Student: How can a small protein grip a site where a strand's backbone needs hydrogen-bond partners while the helices beside it mix greasy and polar side chains? The target is a response regulator receiver protein from Spirosoma, possibly just one domain, and the binder has 90 residues.

Target: MAKLPGTRRRKVPRIPILVIEDNADHWLIIRSALSQCFPEVEPLWMNNTSQVINHLNTCVSTEKELPRLILTDLYLPRREDGFLLLESLKNHVVFRQLPVVVLSNSEDRKDIEQAYTFSIASYIVKPVSYHQWLNCFYTFRRYWLEAVTLPIHSY

Starting binder: MESYLSIRILEREGDRAKFLLVANIDGVEYKIEYWLDEDGNLEIEYDDSKGKLEVEANPEYKYLKSVMYDKDGEPLTKYFNIKVLLAMKQ

Predicted complex (target, then binder):
Amino acid sequence: MAKLPGTRRRKVPRIPILVIEDNADHWLIIRSALSQCFPEVEPLWMNNTSQVINHLNTCVSTEKELPRLILTDLYLPRREDGFLLLESLKNHVVFRQLPVVVLSNSEDRKDIEQAYTFSIASYIVKPVSYHQWLNCFYTFRRYWLEAVTLPIHSY
Amino acid sequence: MESYLSIRILEREGDRAKFLLVANIDGVEYKIEYWLDEDGNLEIEYDDSKGKLEVEANPEYKYLKSVMYDKDGEPLTKYFNIKVLLAMKQ
């Protein structure tokens, strides 16, 4: 019984997502936790809002696959930057279809409520320990894989 | 080894759906089953959370707040868009 050479792992295409985070330390935590808890995604880091719009416009103009999800902070580094991004996405005929999840330190009810006026899919309060970051993204993976099926083009 | 919070639809009835919210904390499951409609009306039907899981709806802004408390009492808080929840596939 010698079937072992044929068990080579197949490469599975990864799901493109954008991670918008101006704090490089938080990005490293997010990347590490996603790699461990949600290996199906391929995160692309953007450290400012201008990079996001430029990237999305390039995807459209070159017919490249749009990200399946945008995971963004609100304070980028200022509150106004995050909300301007949400507004820009919501007002764009193509990008408004992209599911947006806010991942923020802010528990301010006004921030949460305002974010939801832009029809975000979820708002996640950033956890405080690395173990909780793992739990956060493990929970997020289960939500995405089991529950949320909002394809980018589902209009 | 892992702790997670998950949500899924159990059944649909008109404009509302019954959801299962599960917190798994180091292998132990805690559950809430509830009905939720498009207006944010929340009706809890079964709650075995034992203080480890909380759920609350905001009808004005149409979101569901969930909190899972880990074994150290630290919260993991997520807000779900009610329209997104009701659009989920079974």
């Amino acid at each position: 019984m010698a079937k072992l050479p044929g068990t080579r792992r197949r490469k599975v295409p990864r799901i493109p997502i954008l991670v918008i985070e101006d704090n490089a330390d938080h990005w490293l935590i997010i990347r590490s936790a996603l790699s461990q808890c949600f290996p199906e995604v391929e995160p692309l880091w953007m450290n400012n809002t201008s990079q996001v719009i430029n990237h999305l416009n390039t995807c459209v103009s070159t017919e490249k696959e749009l990200p399946r999800l945008i995971l963004t902070d609100l304070y980028l580094p200022r509150r106004e930057d995050g909300f301007l991004l949400l507004e820009s996405l919501k007002n764009h005929v193509v990008f408004r279809q992209l599911p947006v999840v806010v991942l923020s330190n802010s528990e301010d009810r006004k921030d949460i409520e305002q974010a939801y006026t832009f029809s975000i899919a979820s708002y996640i309060v950033k956890p405080v320990s690395y173990h909780q970051w793992l739990n956060c993204f493990y929970t997020f993976r289960r939500y995405w894989l089991e529950a949320v099926t909002l394809p980018i083009h589902s209009y | 080894m892992e702790s997670y919070l998950s949500i899924r639809i159990l059944e649909r009835e008109g404009d509302r759906a019954k959801f299962l919210l599960v917190a798994n904390i180091d292998g132990v499951e805690y559950k809430i089953e509830y009905w939720l409609d498009e207006d944010g009306n929340l009706e809890i039907e079964y709650d075995d959370s034992k203080g480890k899981l909380e759920v609350e709806a905001n009808p004005e802004y149409k979101y569901l707040k969930s909190v899972m408390y880990d074994k150290d009492g630290e919260p993991l808080t997520k807000y779900f868009n009610i329209k997104v929840l009701l659009a989920m596939k079974q």

Tutor: The design starts by pairing backbones: binder Thr77, Tyr79 and Asn81 bond to target Val125, Tyr123 and Ala121, while side chains reach the neighbouring helices. Every structure and every effect on binding here is predicted, not measured.

Student: Which binds more strongly, Ser3His or the starting design?

Tutor: The starting design, by a wide predicted margin. Binder Ser3, in a loop, bonds through backbone to target Asn135. With histidine there is no reliable pose, perhaps because a larger side chain fits poorly.

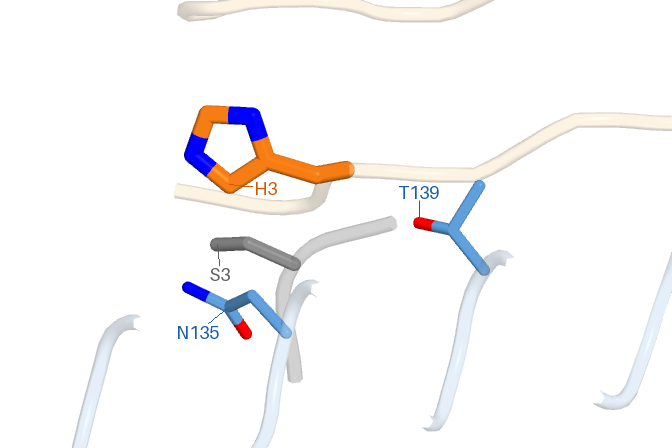
Ser3His near target Asn135 and Thr139, with the old side chain gray, the new one orange and target residues blue. Only one of the repeated predictions is pictured each time, with dashes for its possible hydrogen bonds; some don't hold up in repeat predictions, and the text doesn't count them.

Student: Would Tyr63Arg/Thr77Trp impair recognition?

Tutor: Yes, severely, in the prediction. Binder Tyr63 rests on target Ile112 and Tyr116, and Thr77 pairs with Val125. The variant has no dependable placement. Either charge on a greasy patch or bulk at the strand pairing could be responsible.

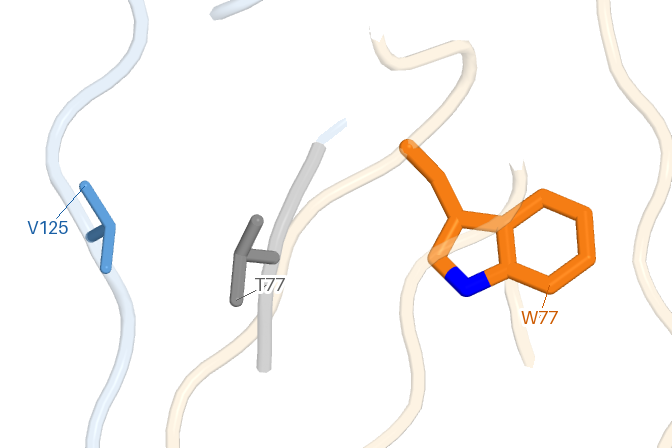
Thr77Trp near target Val125, overlaid on the earlier pose.

Student: What's the outcome of Val84Glu?

Tutor: A predicted improvement, so it becomes the best design so far. In the binder's helix, Val84 leans on target Leu150, whereas glutamate only grazes Tyr116 and His153. Elsewhere, binder Asp70 trades its hydrogen bond to target Gln132 for packing, and binder Lys78 leaves target Thr139. These contacts don't explain the gain.

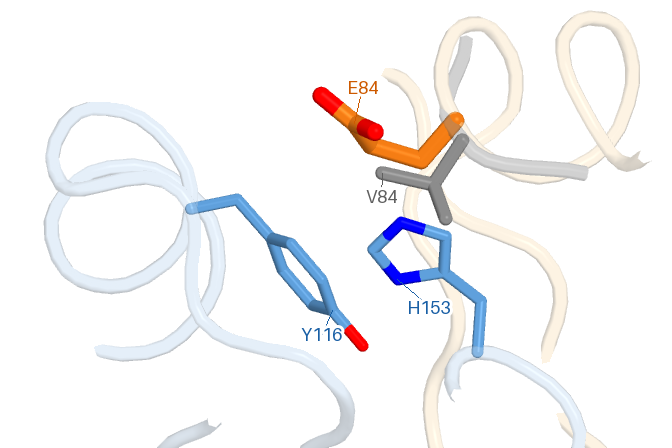
Val84Glu near target Tyr116 and His153, with the old binder overlaid on the new pose.

Student: How does Tyr4Lys/Tyr63His compare with that design?

Tutor: It is expected to bind far worse, with no trustworthy pose. Binder Tyr4, on the first strand, lies against target Thr139 and Arg142 and hydrogen-bonds to the arginine. Tyr63 now covers target Arg109 and Ile112. Lysine might repel Arg142, and histidine offers less greasy surface, but the effects can't be separated.

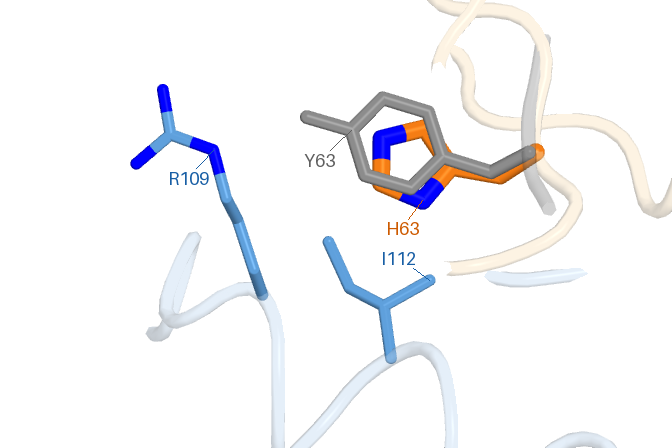
Tyr63His near target Arg109 and Ile112, overlaid on the earlier pose.

Student: Does Leu5Phe push affinity up or down?

Tutor: Down, as modelled. Binder Leu5 makes a backbone hydrogen bond to target Thr139, and phenylalanine packs there without it. The ring may nudge the strand out of bonding position.

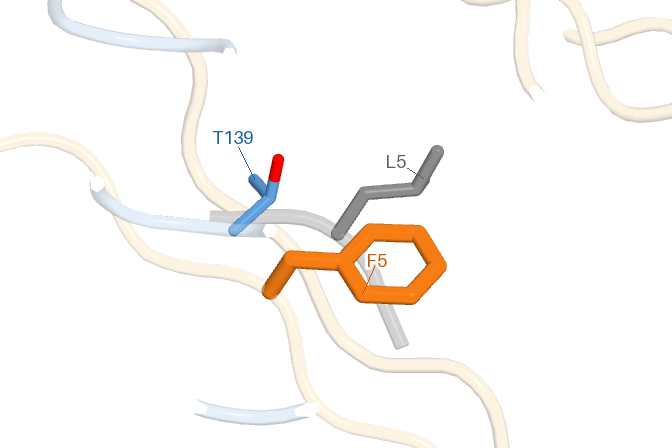
Leu5Phe near target Thr139.

Student: Rank Leu76Phe against the best design so far.

Tutor: It is predicted to be much weaker and finds no convincing pose. Binder Leu76, on the pairing strand, nestles among target Pro127, Gln132, Asn135 and Cys136. That space probably suits leucine's shape better than a rigid ring.

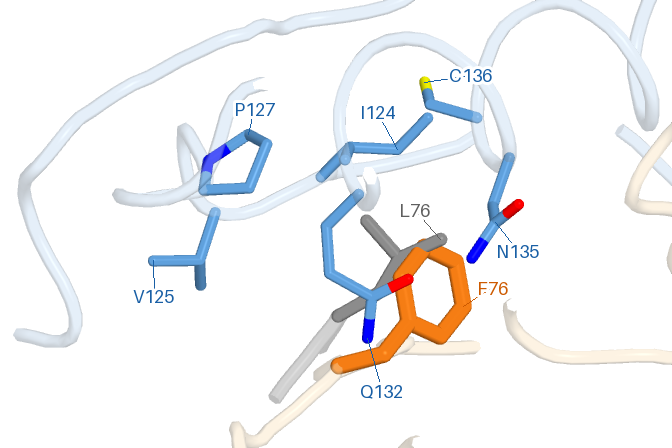
Leu76Phe near target Pro127, Gln132, Asn135 and Cys136, overlaid on the earlier pose.

Student: Asp70Glu/Lys89Tyr would harm recognition. True?

Tutor: True, the computed loss is large and the pose uncertain. Binder Asp70 bonds to target Ser129 and touches Gln132, while Lys89, in a loop, has no lasting contact. An extra carbon could misplace the acid group, though the tyrosine may also matter.

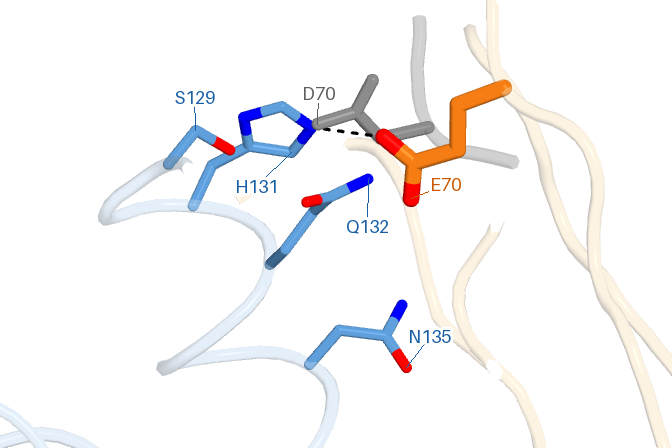
Asp70Glu near target Ser129 and Gln132.

Student: What comes of Asn58Gln/Asn81Met?

Tutor: A large predicted reduction. Binder Asn58 brushes target Arg109, and glutamine loses that touch. Met81 keeps Asn81's packing on target Tyr116 and adds a backbone bond to it, while binder Ser3 gains target Tyr138. The contacts leave this drop unexplained.

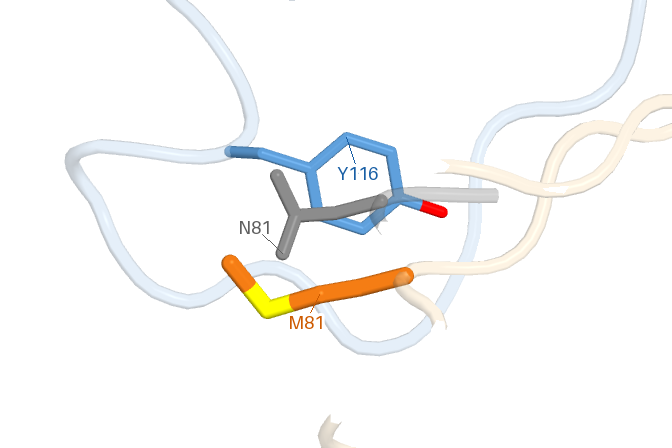
Asn81Met near target Tyr116.

Student: And after Ser66Ala/Glu74Asp, how does the binder compare?

Tutor: It binds better in the model, and both swaps carry forward. Binder position 66 has no persistent contact either way. Asp74 keeps Glu74's backbone bond to target Gln132 but gives up packing on Ser129, and binder Tyr61 picks up target Lys110. The benefit could come from either swap, possibly through the binder's own shape.

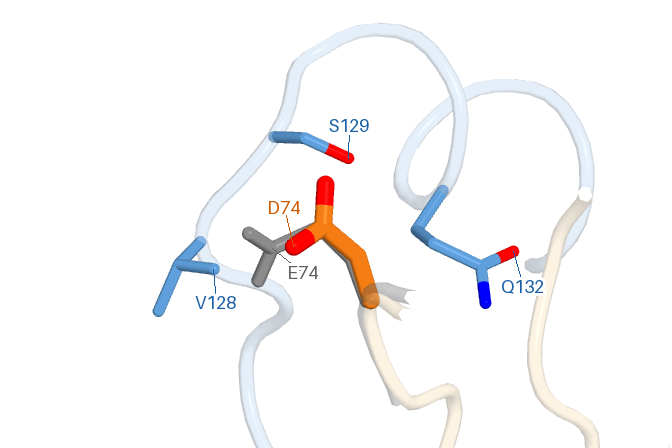
Glu74Asp near target Ser129 and Gln132.

Student: Which way does Phe80Ala move affinity?

Tutor: Sharply down, by prediction, leaving no credible pose. Binder Phe80 only skims target Tyr116 at this stage, although it packs on Tyr143 in the starting design. Its ring may support the pairing strand more than that light contact suggests.

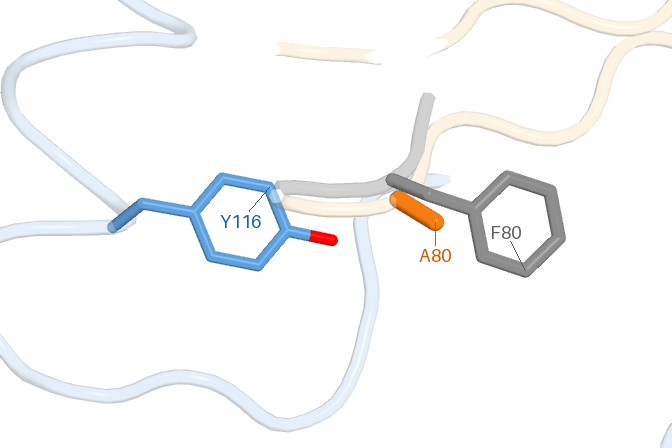
Phe80Ala near target Tyr116, overlaid on the earlier pose.

Student: Which is stronger, Tyr4Lys/Tyr63Arg or the best design so far?

Tutor: The best design so far, by a long way in the model, which cannot place the variant reliably. Binder Tyr4 lies on target Thr139 and Arg142, and Tyr63 on Arg109 and Ile112. Each swap replaces a ring with a positive charge beside a target arginine, a plausible penalty, though neither is tested alone.

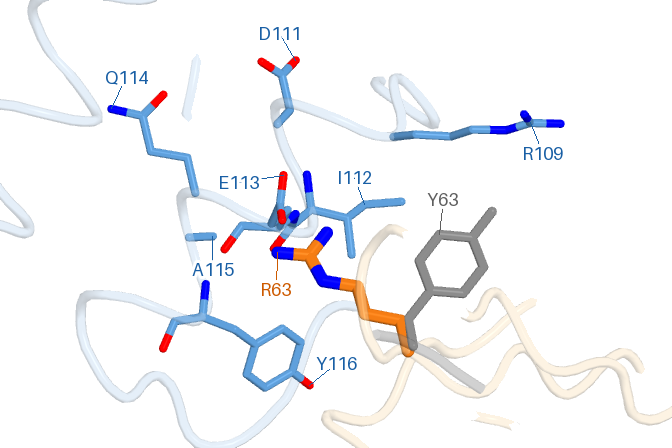
Tyr63Arg near target Arg109, Ile112 and Tyr116, overlaid on the earlier pose.

Student: Is it true that Asp74Trp/Tyr79Leu would weaken recognition?

Tutor: Yes, heavily, according to the prediction, and no clear pose emerges. Binder Asp74 has its backbone bond to target Gln132. Tyr79 pairs with target Tyr123, bonds to Glu107 and Tyr116, and packs on Ile112 and Val125. Leucine lacks its broad ring and hydroxyl, although the bulky tryptophan may share the blame.

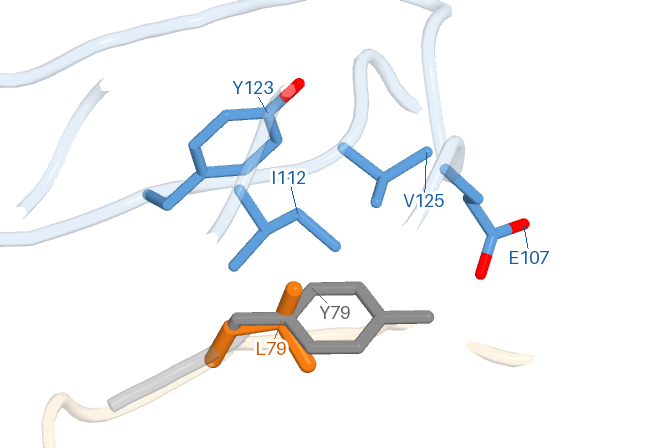
Tyr79Leu near target Glu107, Ile112, Tyr123 and Val125, overlaid on the earlier pose.

Student: What's the result of Lys31Tyr/Lys78Met?

Tutor: A large predicted improvement, making this the best design so far. Binder position 31 makes no regular contact before or after. Lys78 touches target Ile124, and methionine reaches both Ile124 and Thr139. An uncharged, flexible chain probably suits that space between strand and helix, but Tyr31 could help indirectly. Binder Tyr4, Leu5 and Tyr61 also gain packing on target Tyr138, Thr139 and Thr117 respectively, while contacts with Arg109 and Lys110 disappear.

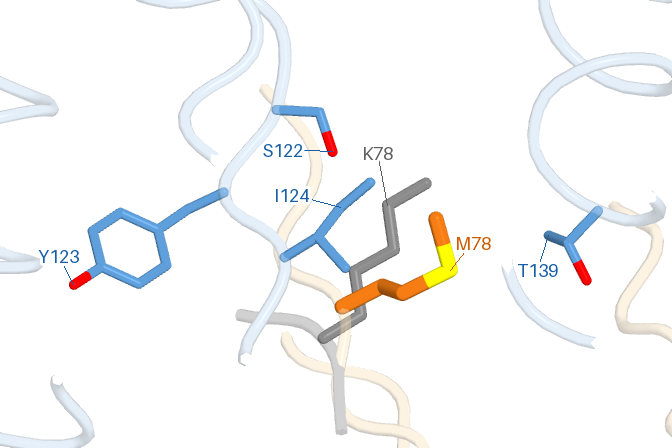
Lys78Met near target Ile124 and Thr139.

Student: How does the binder fare following Tyr4Phe/Glu84Gln?

Tutor: It is predicted to bind comparably, so neither swap is kept. Binder Phe4 still lies on target Tyr138 and Arg142, but loses the hydrogen bond to Arg142 and the contact with Thr139. Gln84 leaves target Ala121 for Tyr143 and Trp144, bonding to Tyr143. The hydroxyl may be dispensable, or the swaps may offset each other.

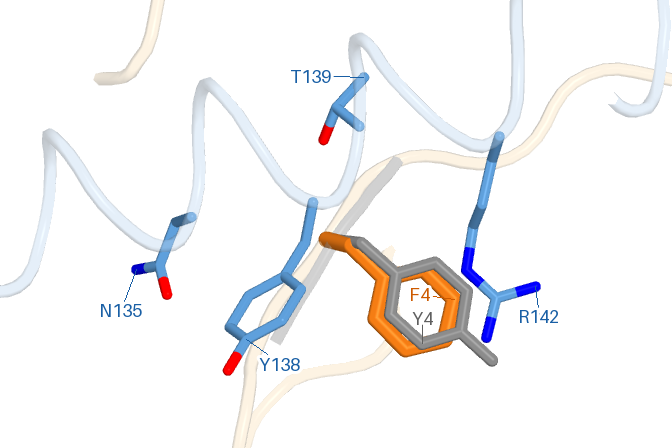
Tyr4Phe near target Tyr138, Thr139 and Arg142.

Student: Does Ser3Leu/Leu76Val raise or lower affinity?

Tutor: It lowers the predicted affinity greatly. Binder Leu3 packs on target Asn135, which serine only grazes. The shorter Val76 touches target Gln132 instead of Asn135 and Cys136. Binder Glu2 and Met68 lose their contacts with that helix, while Asp70 regains its bond to Gln132 and Met78 reaches Phe140. An underfilled space at 76 or crowding at 3 would fit the earlier swaps at those positions.

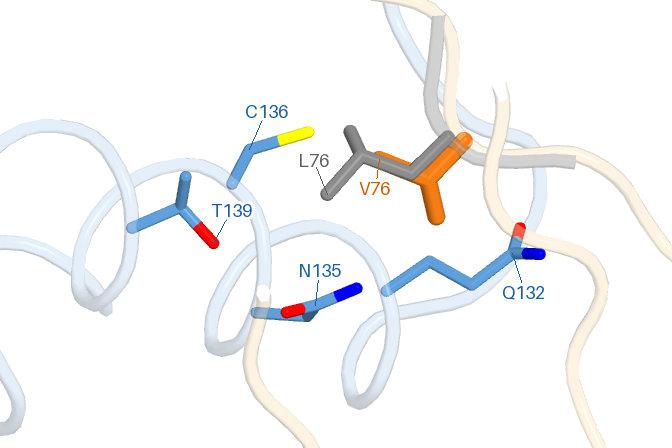
Leu76Val near target Gln132, Asn135 and Cys136.

Student: Where does that leave the design?

Tutor: The best overall carries Lys31Tyr/Ser66Ala/Glu74Asp/Lys78Met/Val84Glu. Its modelled interface is confident, and it is predicted to bind far better than the start.

Final binder: MESYLSIRILEREGDRAKFLLVANIDGVEYYIEYWLDEDGNLEIEYDDSKGKLEVEANPEYKYLKAVMYDKDGDPLTMYFNIKELLAMKQ

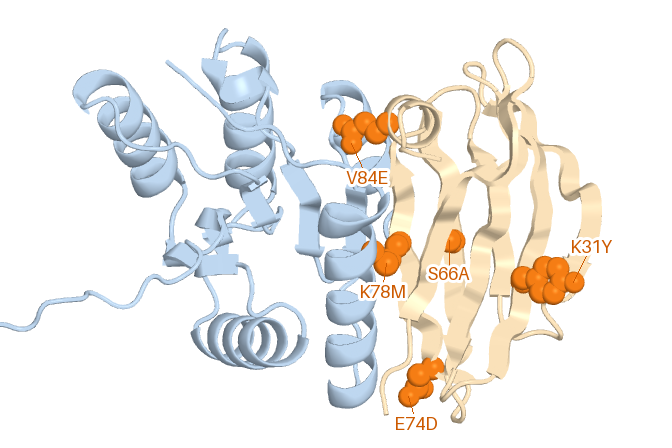
The final complex, with the target pale blue, the binder pale orange and the changed side chains as orange spheres.

Student: So what does this target want from a binder?

Tutor: The predictions favor a strand that pairs binder positions 77, 79 and 81 with target Val125, Tyr123 and Ala121. Along it they favor leucine at 76 against target Asn135 and Cys136, probably methionine at 78 against Ile124 and Thr139, and phenylalanine at 80 beside Tyr143. Binder tyrosines at 63 and 79 cover target Ile112 and Tyr116. Near the helix bearing target Thr139, the preference is for a small residue at binder position 3, an aromatic ring at 4 and leucine at 5. At 84, glutamate does better than valine, and glutamine may serve too.

The clearest things to avoid, from single swaps, are histidine at 3, phenylalanine at 5 or 76, and alanine at 80. Positive charge at 4 or 63 also looks unfavorable, though that evidence comes only from paired swaps.